# A minibinder against an Anaerostipes acylphosphatase

The target is an acylphosphatase from Anaerostipes. Its site spans a helix, the neighboring loops and strands, and the end of the chain. All structures and binding outcomes here come from computation, not experiment.

Target sequence: MKKKRVECHYYGRVQGVGFRYWAQMQGSKFKLTGWVRNEYDGSVTVQVQGTEEQIENFLYGMEHGHRFIRIDELKVSAIPIKEGESDFRVTY

Starting binder: EPPDEVVFAFEHEDGLEVMILREQLGDGSITYAAMALEETEEGPELLASLELTEEEAKRVAASFEKNGKRLAKELKKASPEEAQALIESAAQ

Structure prediction before any mutation:
């Protein structure tokens, strides 16, 4: 299947609650590459790359699998793929 | 400056794990989070997650060092709300 890449902006109670660790676990579970970063304004940005199905599974796991995070708003946009990416990491 | 890291981990039989993460927030400040996880056939499941102060993190770590087997048994049979309350209690 053709790979896709999305950038996700999560707003709400998303920092200080293990969100980035959970994102790494979801990325590994669904064989995605990309990264996750806390932003100065308290939001979290995630980029994930994989098949459409893998990305959909990731988004579902973030929204439903971590019931202790309160996501007030999620903005998702398609972005160009990144060639040669092999892991999912926390970045700064 | 140190990145995010696991500063405490307790593992119990049957794939239960409690960990304390030190997390750098987007504004550069440091906080802590406790996470309780259970490995299932469908991957890890998050049982509890709480933001902690450094002192609360020390108290949770001490509780699991002293009473971890009992606390793990309680966590495995707890509802989501009960699991959260158990970690909150350990933080006191």
């Amino acid at each position: 299947m053709k790979k896709k890449r999305v950038e996700c902006h999560y707003y709400g109670r998303v920092q200080g609650v293990g969100f980035r660790y959970w994102a790494q676990m979801q990325g590994s579970k669904f064989k995605l590459t990309g990264w996750v970063r806390n932003e100065y304004d308290g939001s979290v940005t995630v980029q994930v790359q994989g098949t459409e199905e893998q990305i959909e599974n990731f988004l579902y796991g973030m929204e439903h699998g971590h019931r202790f995070i309160r996501i007030d708003e999620l903005k998702v946009s398609a972005i160009p793929i990144k060639e040669g990416e092999s892991d999912f990491r926390v970045t700064y | 400056e140190p990145p995010d890291e696991v500063v405490f981990a307790f593992e119990h039989e049957d794939g239960l794990e409690v960990m304390i993460l030190r997390e750098q927030l987007g504004d550069g400040s440091i906080t802590y989070a406790a996470m309780a996880l259970e490995e299932t056939e469908e991957g890890p499941e998050l049982l509890a997650s709480l933001e902690l102060t450094e002192e609360e993190a020390k108290r949770v770590a001490a509780s699991f060092e002293k009473n971890g087997k009992r606390l793990a048994k309680e966590l495995k049979k707890a509802s989501p709300e009960e699991a959260q309350a158990l970690i909150e209690s350990a933080a006191q």

Mutations are always in the binder, and each candidate is built on and compared with the best design so far.

## The binder's sheet and the target's helix and loops

Q: Binder Leu21 rests on target Tyr21, while Leu25 and the Gly26 backbone meet target Gln15. Do Leu21Glu, Leu25Phe and Gly26His cost any binding?

A: Yes, predicted binding falls sharply, with no reliable pose. Charge against an aromatic ring or crowding near Gln15 could be responsible.

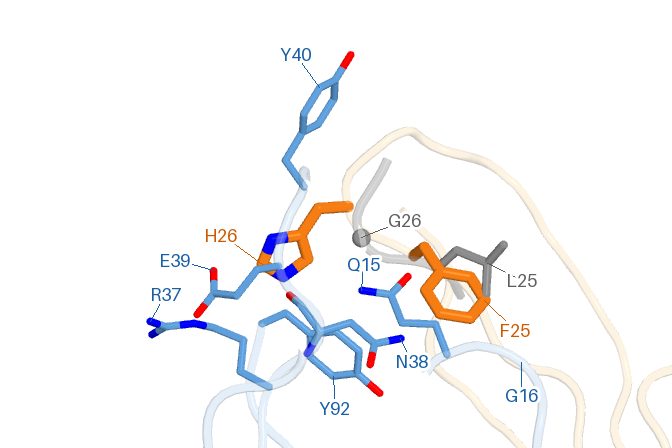
Gly26His and Leu25Phe, overlaid on the earlier pose near target Gln15 and Tyr40, with old side chains gray, new ones orange and target residues blue. Dashes in these pictures mark polar contacts in a single prediction; some don't hold up in repeat predictions, and the text doesn't count them.

Q: Binder Met35 lies against target Tyr21. How would you describe the impact of Met35Asn?

A: Strongly negative, most likely: the complex cannot be modelled with confidence. A short, polar amide probably covers the ring poorly.

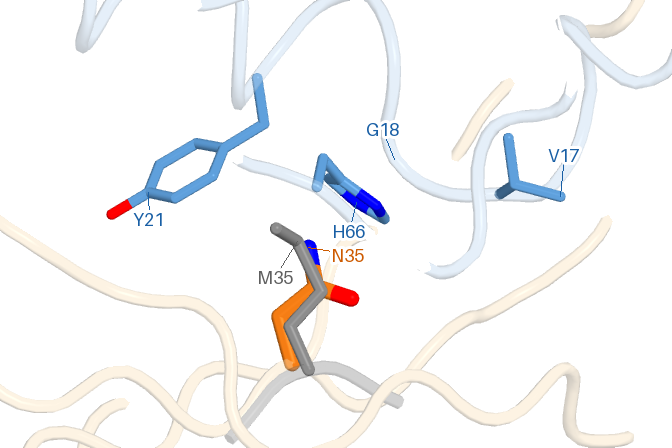
Met35Asn with target Val17, Gly18 and Tyr21.

Q: Binder Asp4 forms a salt bridge with target Arg20 and contacts Tyr92; Leu46 touches target His66 and Phe68. Are Asp4Leu and Leu46Tyr deleterious?

A: Yes, severely so in the prediction, which finds no convincing pose. The missing charge or the bulkier tyrosine may be the cause.

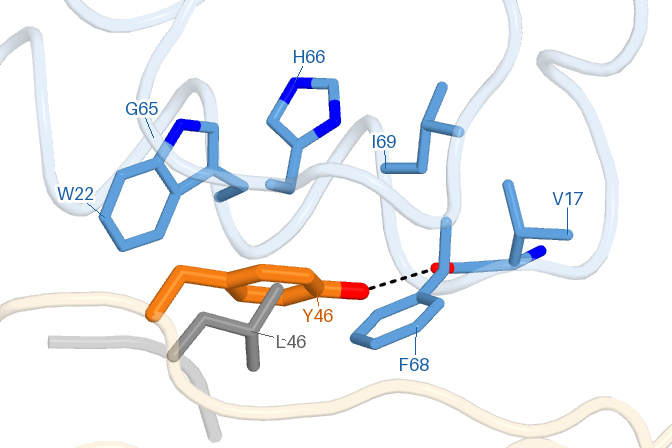
Leu46Tyr with target Trp22, His66 and Phe68.

Q: Binder Met19 touches target Tyr21, and Leu25 touches target Gln15. How do Met19Asp and Leu25Phe change affinity?

A: They are predicted to lower it greatly, leaving the pose uncertain. Burying aspartate against Tyr21 would be costly, though phenylalanine may contribute.

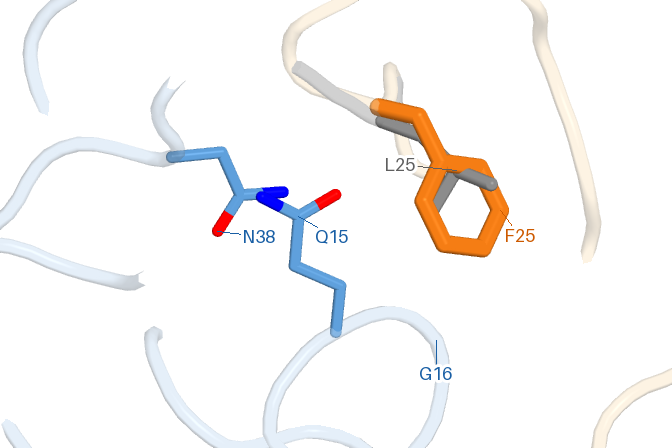
Leu25Phe with target Gln15, Gly16 and Asn38.

Q: Binder Asp4 pairs with target Arg20, Met19 meets target Tyr21, and Glu23 hydrogen-bonds to the target's Val17–Gly18 backbone. Where does Asp4Glu with Met19Ile and Glu23Tyr land?

A: Far below the starting design in predicted binding, without a dependable pose. Backbone amides suit a carboxylate, so losing Glu23 is a plausible, unisolated cause.

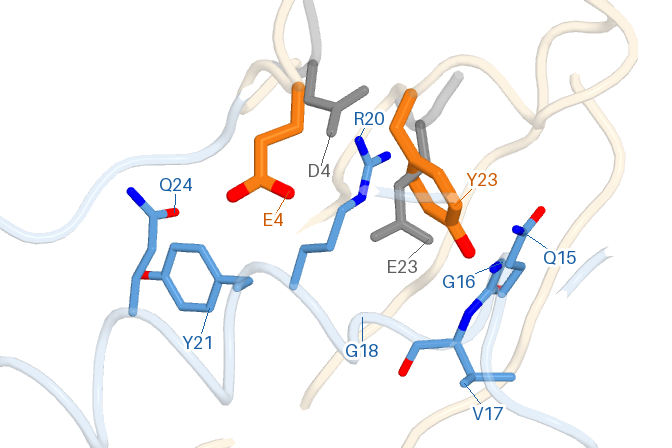
Asp4Glu and Glu23Tyr, overlaid on the earlier pose near target Val17, Gly18 and Arg20.

Q: Binder Met19 sits on target Tyr21, and Glu51 on target Gly16. Do Met19Leu and Glu51Gln cost any binding?

A: No, predicted binding improves, and both are carried forward. Leu19 keeps the Tyr21 contact, while Gln51 grazes target Arg13 and Gly16. The less flexible leucine or the removal of a charge may help.

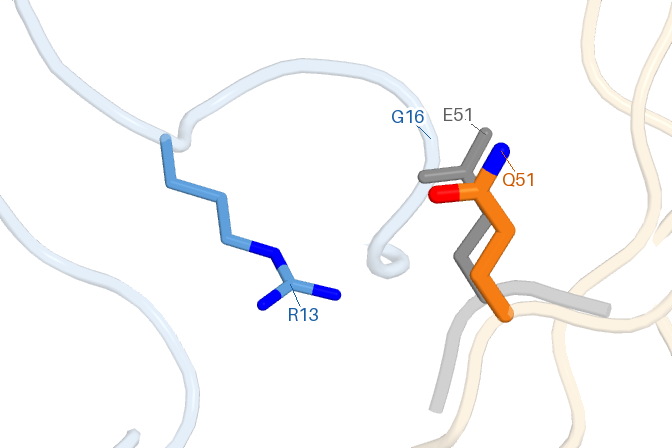
Glu51Gln with target Arg13 and Gly16.

Q: Binder Asp4 engages target Arg20 and Tyr92, and Ala33 touches target Val17. What is the impact of Asp4Ile with Ala33Val?

A: Negative, most likely. Ile4 trades the salt bridge for packing against target Tyr21 and Val90, and binder Glu1 and Pro3 gain backbone hydrogen bonds. Val33 meets target Gly16 as well as Val17, perhaps crowding that loop.

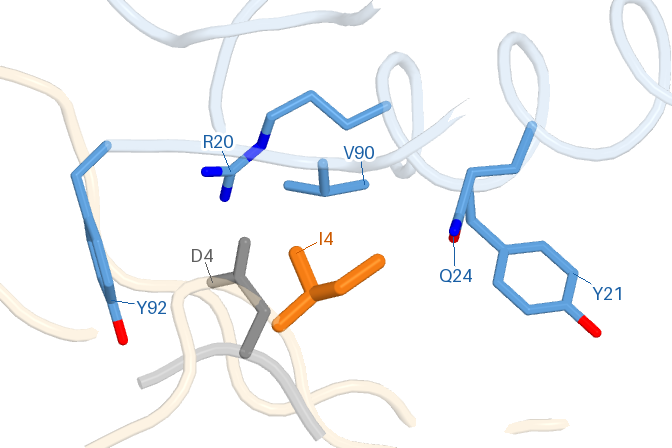
Asp4Ile with target Arg20, Tyr21, Val90 and Tyr92.

Q: Binder Ala9 has no lasting target contact. Is Ala9Arg deleterious?

A: No, it is predicted to be advantageous and is kept. Arg9 only brushes target Tyr21, so the contacts do not explain the gain.

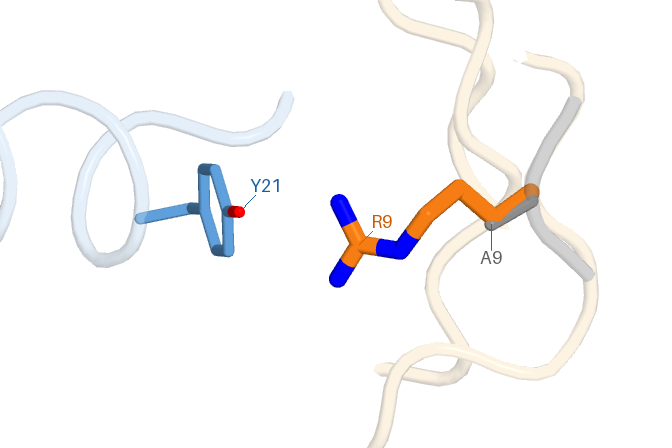
Ala9Arg with target Tyr21.

## The target's Gln15–Gly18 and Gly65–Phe68 loops

Q: Binder Ala33 meets target Val17, and Pro80 lies on target Arg67 and Phe68. How do Ala33Arg and Pro80Leu change affinity?

A: They are expected to lower it sharply. Arg33 hydrogen-bonds to target Gly16, but binder Glu23 loses its bond to Val17, and Leu80 leaves Phe68. Other contacts rearrange too, suggesting that added bulk displaces the binder.

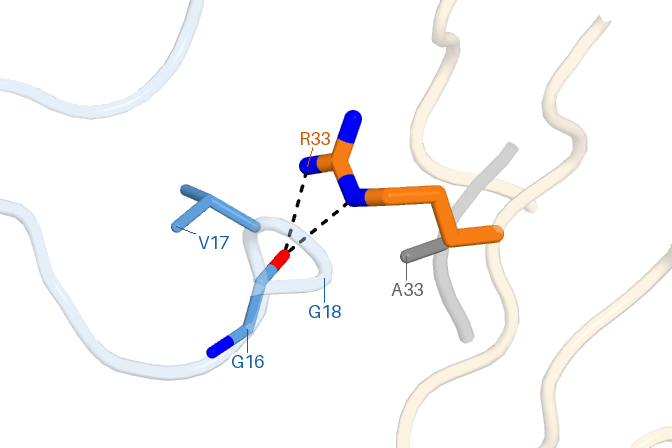
Ala33Arg with target Gly16, Val17 and Gly18.

Q: Binder Ala48 hardly reaches target Phe68. Where does Ala48Met land?

A: On par in predicted binding, so it is not kept. Met48 settles against Phe68 as binder Gln84 loses that contact, apparently an even trade.

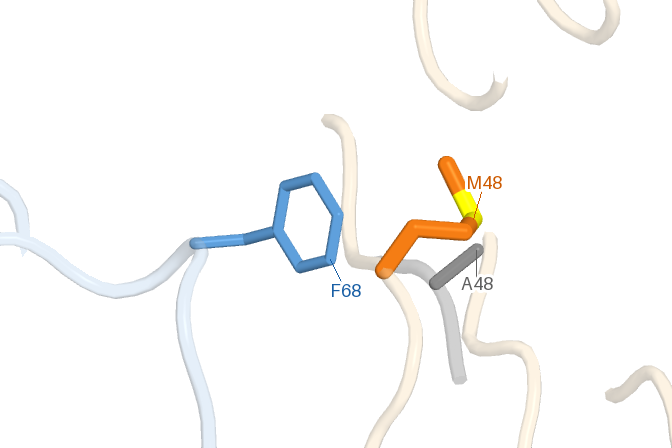
Ala48Met with target Phe68.

Q: Binder Gly26 makes a backbone hydrogen bond with target Gln15, and Pro80 touches target Arg67 and Phe68. Do Gly26His and Pro80Leu cost any binding?

A: Yes, much of the predicted binding is lost. His26 retains the bond and reaches target Tyr40 and Gly42, while Leu80 again leaves Phe68. The binder's loop may need glycine's flexibility, but the two effects cannot be separated.

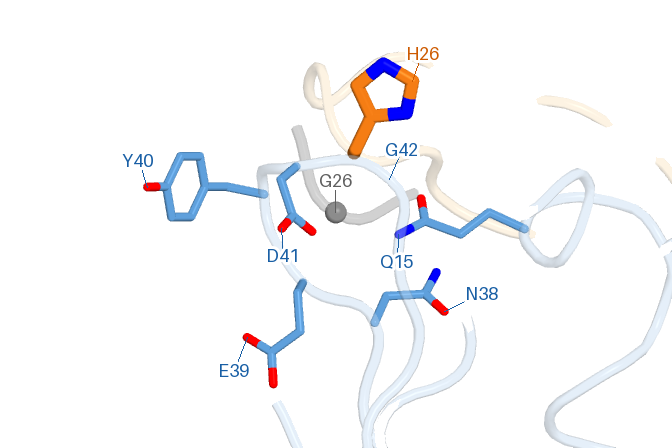
Gly26His with target Gln15, Tyr40 and Gly42.

Q: Binder Glu81 forms a salt bridge with target Arg67. What is the impact of Glu81Met?

A: Negligible, most likely, and it is not adopted. Met81 makes no steady contact, suggesting that the bridge adds little, as is common for pairs exposed to water.

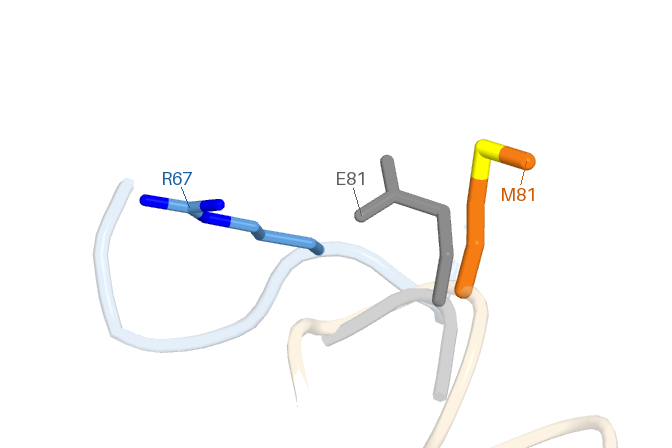
Glu81Met with target Arg67.

## The interface rim and the target's C-terminus

Q: Binder Pro3 touches target Tyr92, and Gln24 makes backbone hydrogen bonds with target Arg20 and Asn38. Are Pro3Leu and Gln24Glu deleterious?

A: Yes, they are predicted to be. Glu24 keeps those bonds and Leu3 adds target Val90, so the contacts leave the decline unexplained. Proline's rigidity may matter.

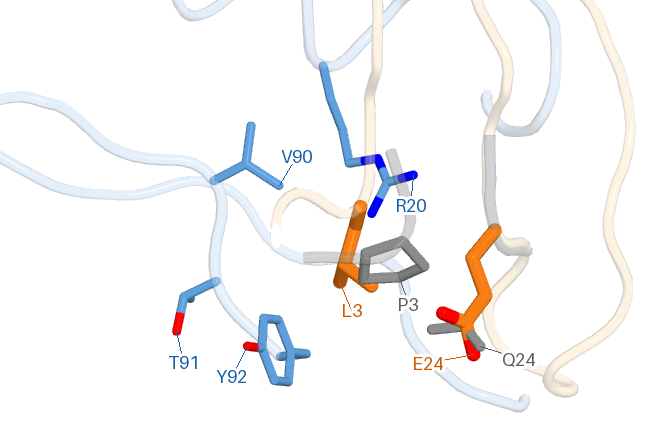
Gln24Glu and Pro3Leu with target Arg20, Val90 and Tyr92.

Q: Binder Val6 skims target Tyr21, and Leu25 rests on target Gln15. How do Val6Ile and Leu25Val change affinity?

A: They probably lower it, according to the prediction. Both contacts persist, while target Phe68 loses binder Pro80 and gains Ser49. A subtle change of fit may be responsible.

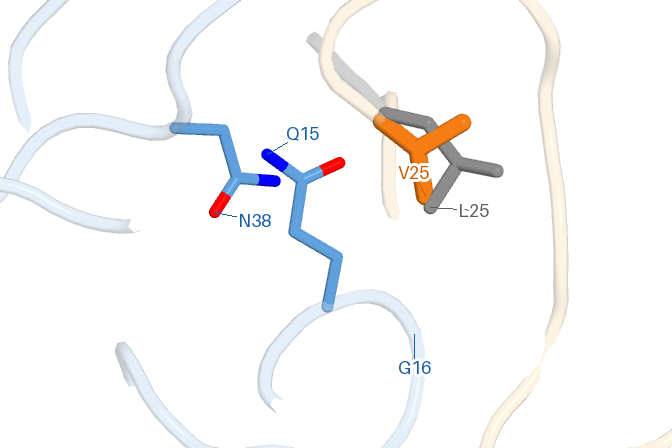
Leu25Val with target Gln15, Gly16 and Asn38.

Q: Binder Pro80 touches target Arg67 and Phe68, and Glu81 pairs with Arg67. Where does Pro80His with Glu81Met land?

A: Level with the best design so far in predicted binding, so neither is kept. Both positions release Arg67, but His80 stays on Phe68, which may be the more valuable contact.

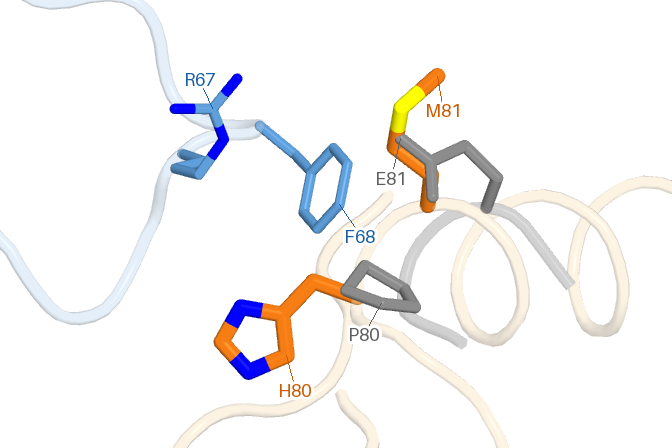
Pro80His and Glu81Met with target Arg67 and Phe68.

Q: Binder Pro3 meets target Tyr92, Leu25 meets target Gln15, and Leu46 lies against target Trp22 and His66. Do Pro3Glu, Leu25Arg and Leu46Ala cost any binding?

A: Yes, the predicted loss is large. Arg25 and Ala46 gain hydrogen bonds to the target's backbone, but Ala46 no longer reaches Trp22. Binder Ala33, Met35 and Pro80 lose target Val17, Tyr21 and Phe68, respectively. The new bonds seem a poor exchange for nonpolar packing.

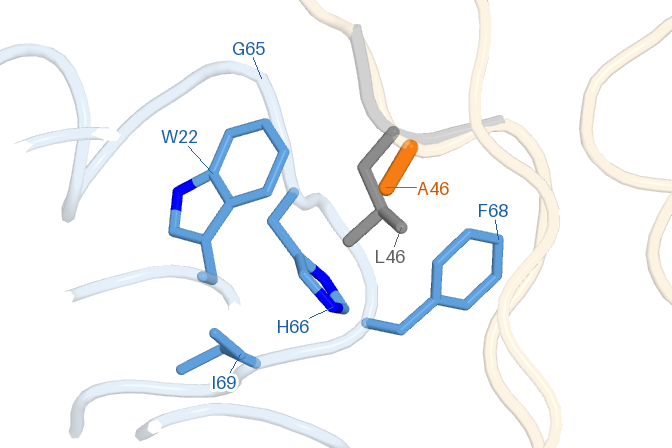
Leu46Ala with target Trp22, Gly65 and His66.

Q: Binder Glu1 has no steady contact, Asp4 engages target Arg20 and Tyr92, and Met35 covers target Gly18 and Tyr21. What is the impact of Glu1Gly, Asp4Ile and Met35Leu?

A: Positive, most likely, and all are kept. Gly1 makes a backbone hydrogen bond with Tyr92, Ile4 packs against target Tyr21 and Val90, and Leu35 preserves methionine's contacts. Binder Pro3 gains a backbone bond with Arg20 and touches target Val90 and Thr91.

A broader nonpolar patch may repay the lost salt bridge. Asp4Ile fared worse alongside Ala33Val, which casts suspicion on that valine, though neither was tried alone.

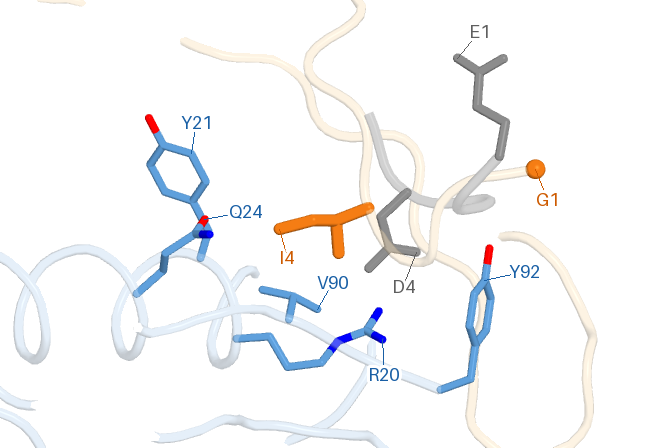
Asp4Ile and Glu1Gly with target Arg20, Tyr21, Val90 and Tyr92.

## The whole interface

The best design overall carries Glu1Gly, Asp4Ile, Ala9Arg, Met19Leu, Met35Leu and Glu51Gln. It is predicted to bind far better than the starting design, with a confidently modelled interface.

Final binder: GPPIEVVFRFEHEDGLEVLILREQLGDGSITYAALALEETEEGPELLASLQLTEEEAKRVAASFEKNGKRLAKELKKASPEEAQALIESAAQ

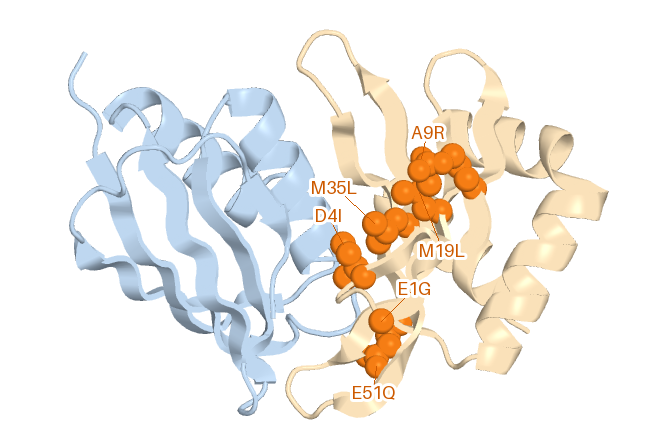
The final complex, with the target pale blue, the binder pale orange and the mutated side chains as orange spheres.

The predictions favor aliphatic side chains around target Tyr21, supplied by binder Ile4, Leu19, Leu21 and Leu35. Binder Leu37, Pro44 and Leu46 extend this patch over target Trp22, Met25 and His66, while Pro80 covers Phe68 and Pro3 meets the target's C-terminus. Arg9 is also favored, for unclear reasons.

At the target's Gln15–Gly18 loop, the favored arrangement has binder Glu23 accepting hydrogen bonds from the backbone, with Leu25, a flexible Gly26 and a small Ala33 nearby. Positions 48 and 81 tolerate methionine.

The predictions argue against short polar or acidic side chains at binder positions 19, 21 and 35, larger ones at 26 and 33, and replacing Glu23, Leu25 or Leu46. Of these warnings, only Met35Asn rests on a mutation tried alone.